The starting design is an antibody Fv set against a mainly helical patch of a putative mitogen-activated protein kinase kinase kinase 7-like protein from Sycon ciliatum, possibly one domain of it. All structures and binding effects here are inferred by computation, not observed.

Target: MTRGVGTLRWKSPESVRGEHYNEKADIYSYGVVLWEIFTRQTPYGHLKRETDVEKAIENGHQLPIPPAMPYDYRHLVEACLRPKAANRPCFSDILHDLEVQQVNA

Starting design: VH: EVQLVESGGGLVQPGGSLRLSCATSGYTFSRASIHWMRQAPGKGLEWVAGIYPLYEVESHNQRFMDRFTISVDKSTSTAYMQMNSLRAEDTAVYYCARTQRLDPEVDGVGMDVWGQGTLVTVSS VL: DIQMTQSPSSLSASVGDRVTITCRASQDVSKGLNWYQQKPGKAPKLLIYYASRLYSGVPSRFSGSGSGTDYTLTISSLQPEDFATYYCQQDFYKVYTFGQGTKVEIK

A model of the two together, with the target as the first chain:
């Protein structure tokens, strides 16, 4: 795998800015993967230049959440994609939410 | 067994403020969204705002966003709505309701438990 | 914003009648459509969710149908306890919207 090729579009804003990064950056990337799985689209696919993608992420421009995204899935994706790392859920919150969804299923 | 109980309604003068509370019991508070609705005398239901407590993900009716804010206290399983700059047209019964997924096979949700409402009267 | 228009605004019916109420969304709501019953002085009660799914404890004389923009609530044989106001509500979009209501009155 080449260095960084194809990973930019999944990076958190703080990672793109070169700031100190923790598990919340991984939570953001998880949210982008969930978004991609549902939409089957490339994140920021309308932006062809990497510098435009970097700017969009750095400025906190969110991926559009389509209305058809299922209710439980939507809340999780929205929360994971928050621009500020401190506002994103931690892994334990996500596991709790997923366990509740299974019980109700 | 699941209960939602609104409180904090009352008589207020135009320009005043009230904070409504929605105390919940009988289920895991973080597991379902709480929504606020209102109903003016003799009128239909109007959705005001909602919040998913686990992540504090909010949605708002644009008509109220500048004056009404919502929040939760997960430790007391209570949702709140702060209403500011109240007007006579805000006179209504205010309800809170729980929304959750009701069916494992479809993305079916609904407001399945409602409180009995709290009356807000804004005197003109 | 998504507008929900109910028809009729009111109707008069007798016990035993078949009652049909329609709800039209200004945009496709993809079965994210619920029905509620409200009696005077009471909070609404959920009847139907996801266009056609019967909520637990709701009598089987209530049914829902539709897709896209057009939805219907049917009461197959009206009972005395069914005289109430009925609301549709969409939850497909993040900003929820109710119809204006349909009052079902005794003839």
């Amino acid at each position: 795998m080449t260095r960084g090729v194809g990973t930019l579009r999944w990076k958190s804003p703080e990672s793109v800015r070169g700031e100190h990064y923790n598990e919340k950056a991984d939570i953001y990337s998880y949210g982008v993967v969930l978004w991609e799985i549902f939409t089957r689209q490339t994140p920021y696919g309308h932006l062809k230049r990497e510098t435009d993608v970097e700017k969009a992420i750095e400025n906190g421009h969110q991926l559009p959440i389509p209305p058809a995204m299922p209710y439980d899935y939507r809340h999780l994706v929205e929360a994971c994609l928050r621009p500020k790392a401190a506002n994103r859920p931690c892994f334990s919150d996500i596991l709790h939410d997923l366990e509740v969804q299974q019980v109700n299923a | 067994e699941v209960q939602l109980v609104e409180s904090g309604g009352g008589l207020v003068q135009p320009g005043g403020s009230l904070r409504l509370s929605c105390a919940t019991s009988g289920y895991t508070f973080s597991r379902a969204s709480i929504h606020w609705m209102r109903q003016a005398p003799g009128k239909g239901l109007e959705w005001v705002a909602g919040i998913y407590p686990l992540y504090e993900v909010e949605s708002h009716n644009q008509r109220f966003m500048d004056r009404f804010t919502i929040s939760v206290d997960k430790s007391t399983s209570t949702a709140y709505m702060q209403m500011n700059s109240l007007r006579a047209e805000d006179t209504a019964v205010y309800y809170c309701a729980r929304t959750q997924r009701l069916d494992p096979e479809v993305d079916g949700v609904g407001m399945d438990v409602w409180g009995q409402g709290t009356l807000v009267t804004v005197s003109s | 914003d998504i507008q929900m228009t109910q028809s009729p605004s009111s109707l008069s019916a007798s016990v035993g009648d078949r009652v049909t109420i329609t709800c039209r969304a200004s945009q496709d709501v993809s079965k994210g459509l619920n029905w509620y019953q409200q009696k005077p002085g009471k909070a609404p009660k959920l009847l139907i969710y996801y266009a056609s799914r019967l909520y637990s404890g709701v009598p089987s004389r209530f049914s829902g149908s539709g897709s896209g923009t057009d939805y219907t609530l049917t009461i197959s044989s009206l009972q005395p306890e069914d005289f109430a106001t009925y609301y549709c509500q969409q939850d497909f979009y993040k900003v929820y919207t109710f119809g204006q209501g349909t009052k079902v009155e005794i003839k």

Numbering is sequential along each chain, and binder residues carry the prefix VH or VL. CDR-H2 lies against target H75, A79 and D97, while CDR-H3 meets target P70 and Y71. VL F92 and VL Y93 rest on target P67, and VL K94 forms a salt bridge with target E78.

Each trial modifies the best design so far and is compared with it. Mutations carry forward only where stated.

## Trial 1

What does VH T99→V do in CDR-H3?

Prediction: It stabilizes the complex and is kept. Valine retains the backbone hydrogen bond to target Y71 but loses the packing, while VH R101 gains a salt bridge with target D72. Replacing a hydroxyl with a methyl may help settle the loop.

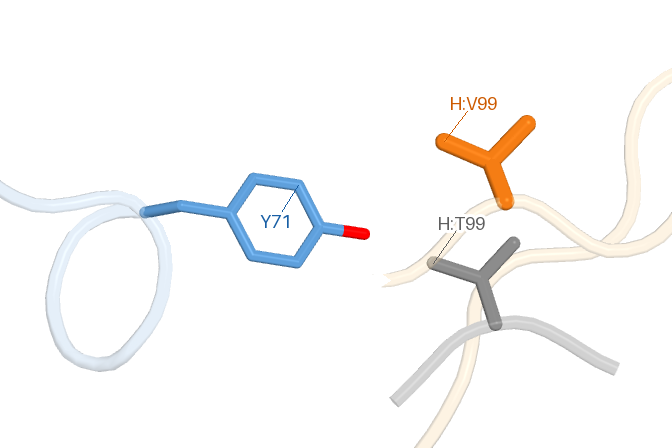
VH T99→V near target Y71, with the old side chain gray, the new one orange and target residues blue. Throughout, dashed lines are the polar contacts of just the one model drawn; the text follows the consensus of the predictions, so the two can differ.

## Trial 2

How do VH Y52→H and VH D103→G fare?

Prediction: They greatly destabilize the complex, leaving no reliable binding arrangement. VH Y52 lay against target H75, whereas VH D103 had no lasting contact. A smaller ring or a more flexible CDR-H3 could be responsible.

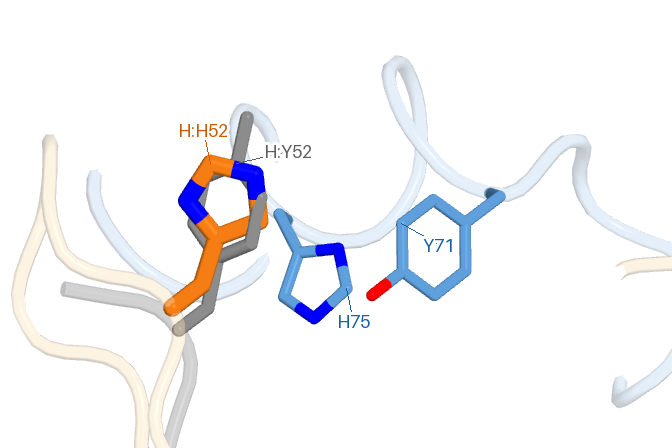
VH Y52→H near target Y71 and H75.

## Trial 3

What follows from VH Y55→L and VH V57→A in CDR-H2?

Prediction: The variant binds more weakly. Leucine keeps much of tyrosine's packing but loses target P89 and the hydrogen bond to target D97. Alanine gives up valine's contacts with target E78 and A79. New contacts from VH Y52 and VH L54 apparently cannot compensate.

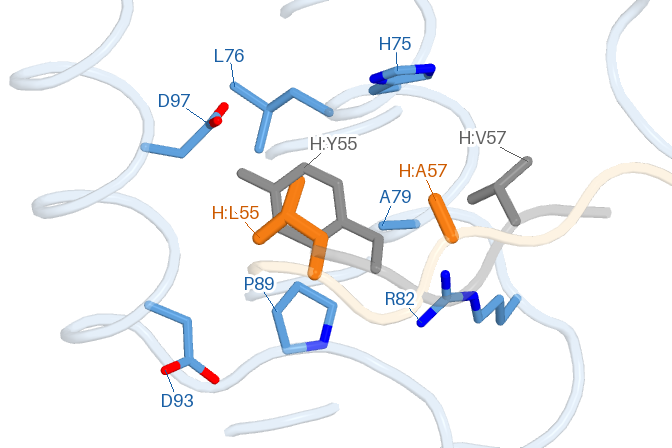
VH Y55→L and VH V57→A near target H75, A79, P89 and D97.

## Trial 4

What about VH S33→N with VH R101→W?

Prediction: The complex is strongly destabilized, and its geometry becomes uncertain. Serine hydrogen-bonded to target Y71, and arginine paired with target D72. Added bulk at either site, or the lost charge, may be the cause.

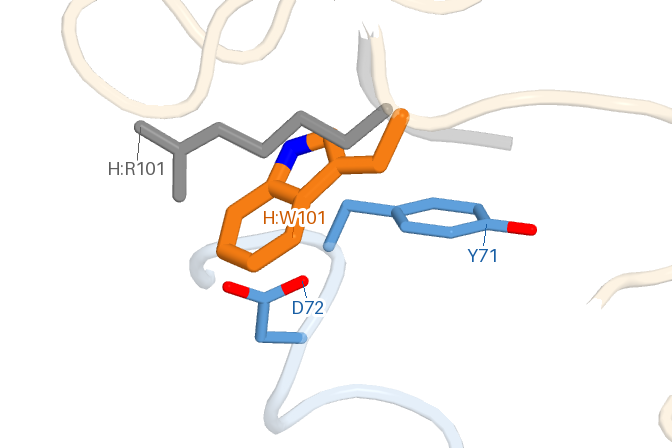
VH R101→W near target Y71 and D72, with the variant overlaid on the earlier design's pose.

## Trial 5

How does VH V99→M compare?

Prediction: Binding is essentially unchanged, so valine stays. Both residues hydrogen-bond to target Y71 through the backbone, which may explain why a longer nonpolar side chain is tolerated.

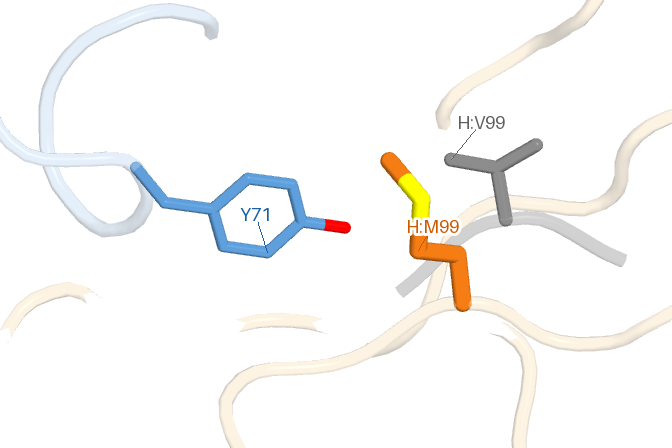
VH V99→M near target Y71.

## Trial 6

What happens with VH R31→K and VH D107→N?

Prediction: The design binds more tightly, and both mutations are kept. In CDR-H1, lysine preserves the salt bridge with target D97, adds a hydrogen bond to its backbone and packs against target D97 and V100.

Asparagine gives up a salt bridge with target R74 but hydrogen-bonds to the backbone of target M69 as well as Y71. Its amide can donate hydrogen bonds, unlike a carboxylate, which may suit this exposed backbone. Either mutation could account for the gain.

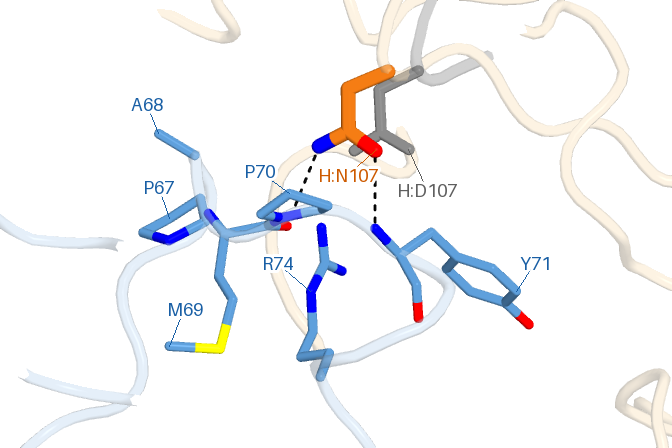
VH D107→N near target M69, P70, Y71 and R74.

## Trial 7

What is the effect of VH K31→V with VH V109→I?

Prediction: The pair stabilizes the complex and carries forward. Valine abandons lysine's bonds to target D97 but still touches target V100, and VH Y52 now packs against D97. Isoleucine, like the valine before it, rests on target Y71. A better nonpolar fit at either site could outweigh the lost salt bridge.

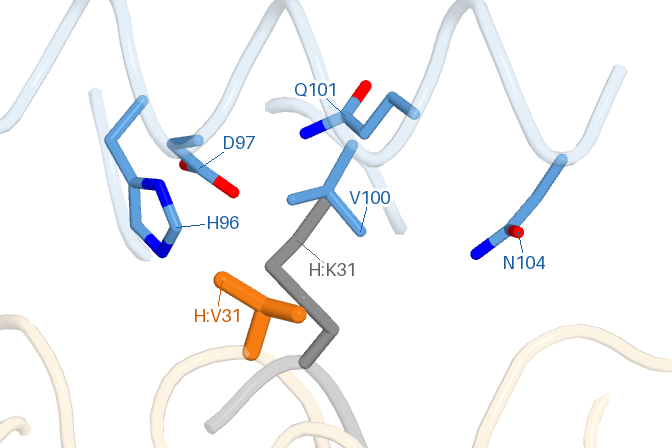
VH K31→V near target D97 and V100.

## Trial 8

How do VH S30→G and VH V57→P affect binding?

Prediction: Binding is much weaker. Glycine loses serine's hydrogen bond to target H96. Proline contacts target R82 instead of H75, E78 and A79, and VH E56 loses its backbone hydrogen bond to R82. Proline's constrained backbone may distort CDR-H2.

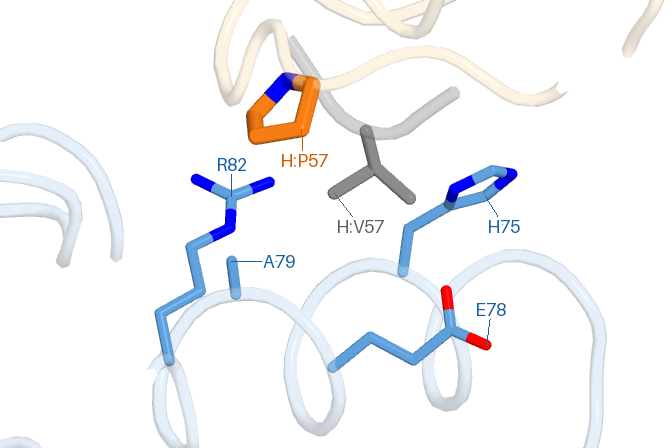
VH V57→P near target H75, E78, A79 and R82.

## Trial 9

What do VH Y52→S and VH Y55→W do together?

Prediction: They sharply destabilize the complex. Tryptophan extends the packing to target D93 and I94, but both tyrosine hydrogen bonds to target D97 disappear. VH S30 and VH L54 also lose target H96. The broader packing seems unable to offset these losses.

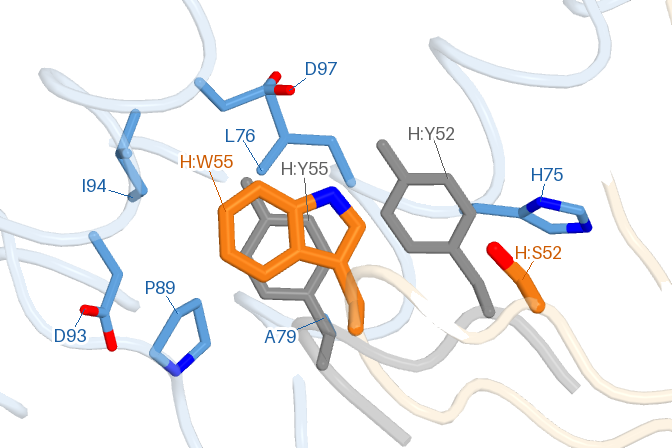
VH Y52→S and VH Y55→W near target H75, D93, I94 and D97.

## Trial 10

What does VL F92→Y do in CDR-L3?

Prediction: It makes no appreciable difference, and phenylalanine remains. Either ring sits against target P67, and the added hydroxyl finds no steady target partner.

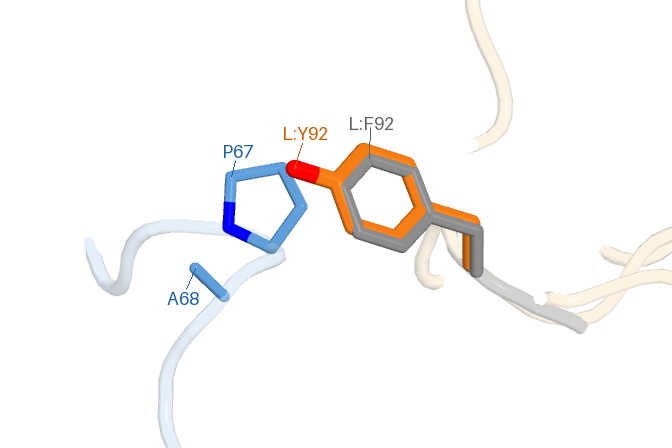
VL F92→Y near target P67 and A68.

## Trial 11

What comes of VH S30→R and VH V99→T?

Prediction: The variant binds more weakly. Arginine replaces serine's hydrogen bond to target H96 with no lasting contact, and VH L54 loses H96 too. Threonine, like valine here, only grazes target Y71, though its return may undo the earlier benefit.

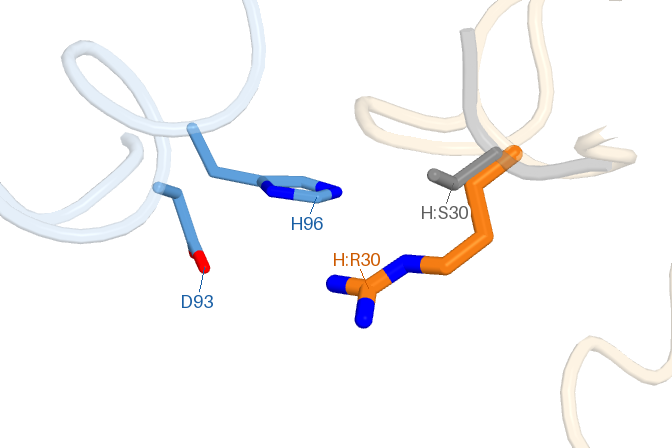
VH S30→R near target D93 and H96.

## Trial 12

How do VH P104→G and VL K31→Y fare?

Prediction: They destabilize the complex. Proline only brushed target A105, and neither glycine nor either residue at VL 31 makes steady contact. The contacts leave this result unexplained, although glycine may loosen CDR-H3.

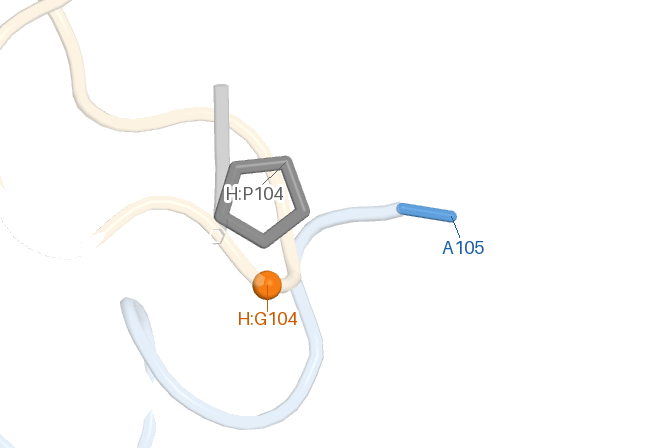
VH P104→G near target A105.

## Trial 13

What happens with VH Y52→W?

Prediction: The design binds far more weakly. Tryptophan keeps target H75 and reaches D72, but loses the packing and hydrogen bond to D97. VH S30 and VH L54 lose target H96. An aromatic ring alone appears insufficient here.

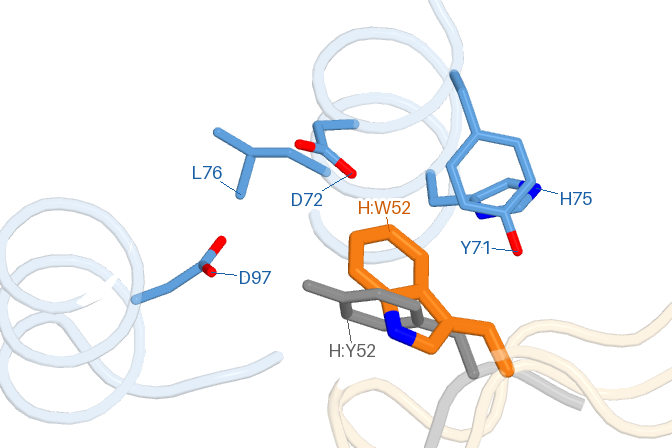
VH Y52→W near target D72, H75 and D97.

## Trial 14

What about VH T28→S with VH Y52→R?

Prediction: The complex is destabilized, even though arginine forms salt bridges with target D72 and D97 and a hydrogen bond with H75. VH R101 loses target D72, perhaps through competition, while VH S30 loses H96 and VH V57 loses E78. At VH 28, only a glancing contact with target H96 is lost.

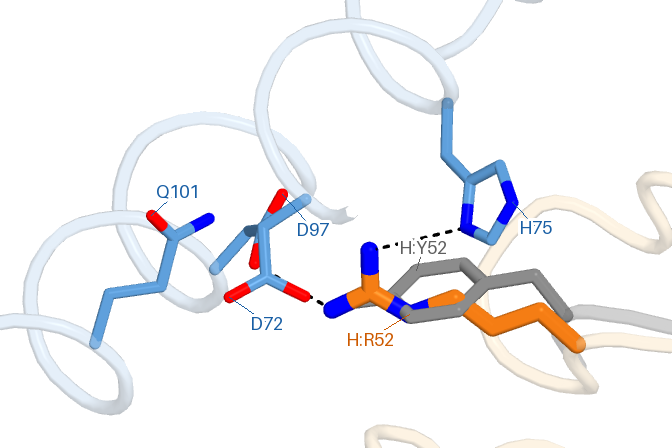
VH Y52→R near target D72, H75 and D97.

## Trial 15

What follows from VH Y55→V and VL K94→A?

Prediction: Binding weakens greatly, with no dependable placement on the target. Valine is probably too short to span target H75, L76, A79, P89 and D97 as tyrosine did, and alanine cannot form a salt bridge with target E78. Their separate costs are unknown.

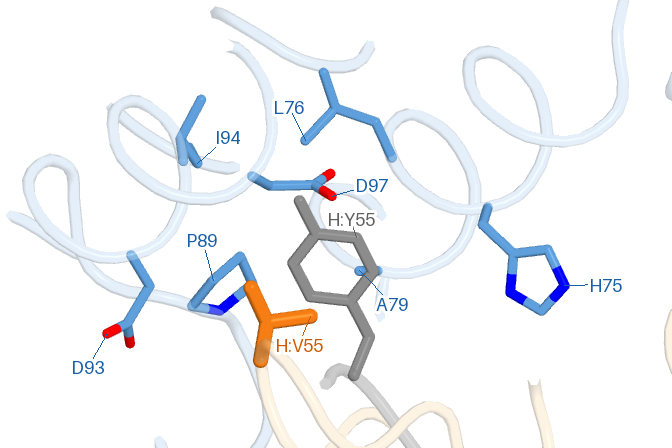
VH Y55→V near target H75, L76, A79, P89 and D97.

## Trial 16

How do VH V57→D and VH Q100→N affect the complex?

Prediction: They strongly destabilize it. Aspartate hydrogen-bonds to target H75 but replaces valine's packing with a negative charge beside target E78, probably causing repulsion. VH E56 loses its backbone bond to target R82. VH Q100 had only skimmed target Y71, and asparagine makes no steady contact.

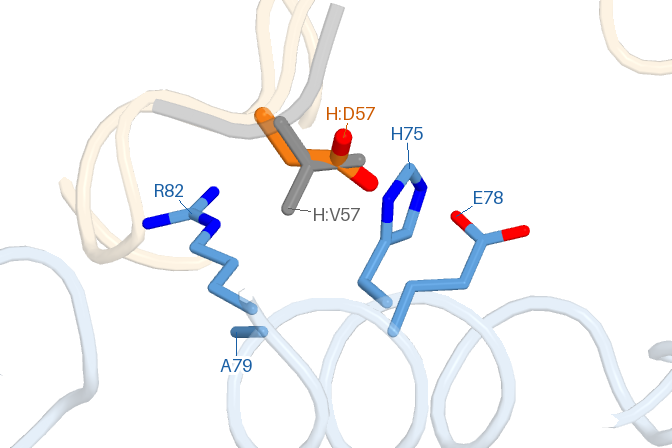
VH V57→D near target H75, E78, A79 and R82.

## Trial 17

What do VH V31→R and VH N107→D do?

Prediction: Restoring these starting residues makes binding much weaker. Arginine contacts target Q101 instead of V100, while aspartate regains the salt bridge with target R74. VH S30 and VH L54 lose target H96, and VH Y52 stops packing against D97. The regained charge pair apparently counts for less than the surrounding fit.

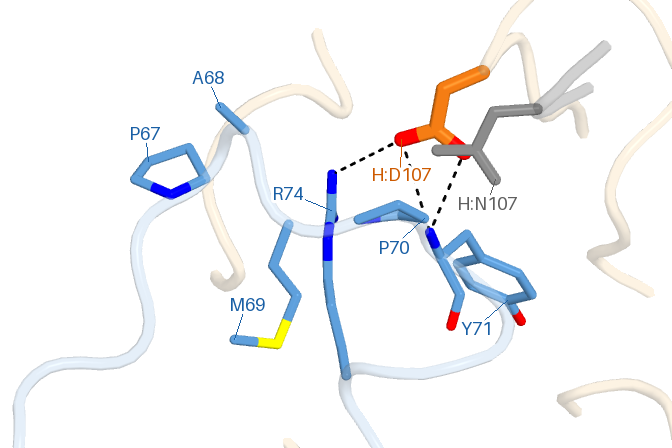
VH N107→D near target P70, Y71 and R74.

## Trial 18

What does VH Y52→S do alone?

Prediction: It greatly destabilizes the complex. Serine still touches target H75 but loses D97, and VH S30 and VH L54 again lose target H96. This mutation could therefore explain trial 9 by itself, leaving the effect of VH Y55→W unresolved.

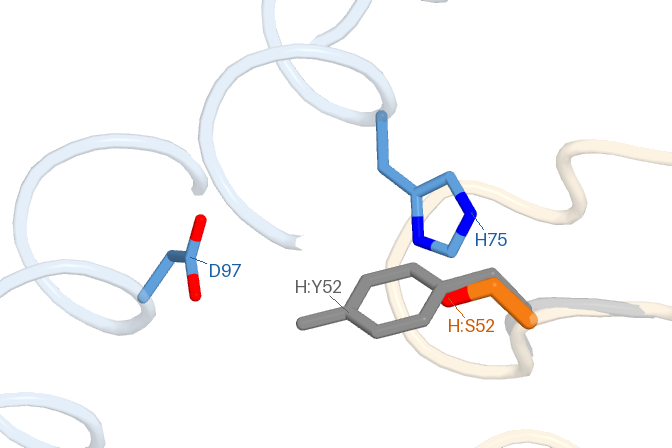
VH Y52→S near target H75 and D97.

## The resulting design

The best design overall comes from trial 7 and carries VH R31→V, T99→V, D107→N and V109→I. It is predicted to bind much more tightly than the starting design, with a confidently modelled interface.

Final design: VH: EVQLVESGGGLVQPGGSLRLSCATSGYTFSVASIHWMRQAPGKGLEWVAGIYPLYEVESHNQRFMDRFTISVDKSTSTAYMQMNSLRAEDTAVYYCARVQRLDPEVNGIGMDVWGQGTLVTVSS VL: DIQMTQSPSSLSASVGDRVTITCRASQDVSKGLNWYQQKPGKAPKLLIYYASRLYSGVPSRFSGSGSGTDYTLTISSLQPEDFATYYCQQDFYKVYTFGQGTKVEIK

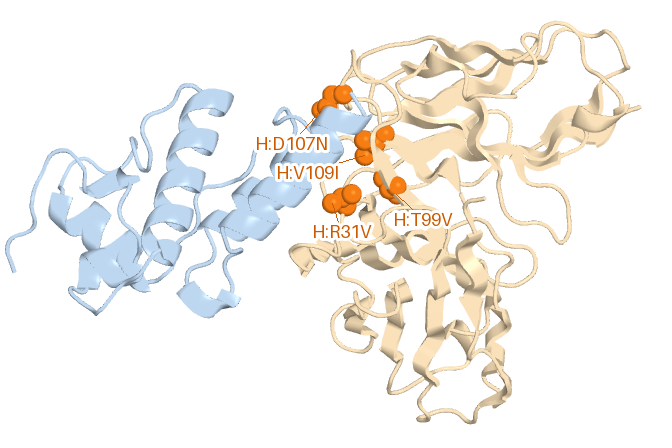
The final complex, with the target pale blue, the binder pale orange and side chains that differ from the start shown as orange spheres.

## What the predictions favor

The predictions favor tyrosines at VH 52 and VH 55, both packing against target H75 and hydrogen-bonding to D97. The evidence is clearest at VH 52, where serine and tryptophan each greatly weaken predicted binding on their own. Nearby, they favor a compact nonpolar VH V57 against target E78 and A79, with VH S30 and VH L54 meeting target H96 and VH V31 meeting V100.

Around target P70 and Y71, the favored set is a small hydrogen-bonding VH S33, a neutral amide at VH 107 and nonpolar side chains at VH 99 and VH 109. Positive charges at VH 101 and VL 94 complement target D72 and E78, and either phenylalanine or tyrosine serves at VL 92. Most of these preferences rest on paired mutations, so individual contributions remain uncertain.

The predictions argue against replacing VH Y52, shrinking VH Y55, placing alanine, proline or an acid at VH 57, and adding salt bridges at the expense of the surrounding packing and hydrogen bonds.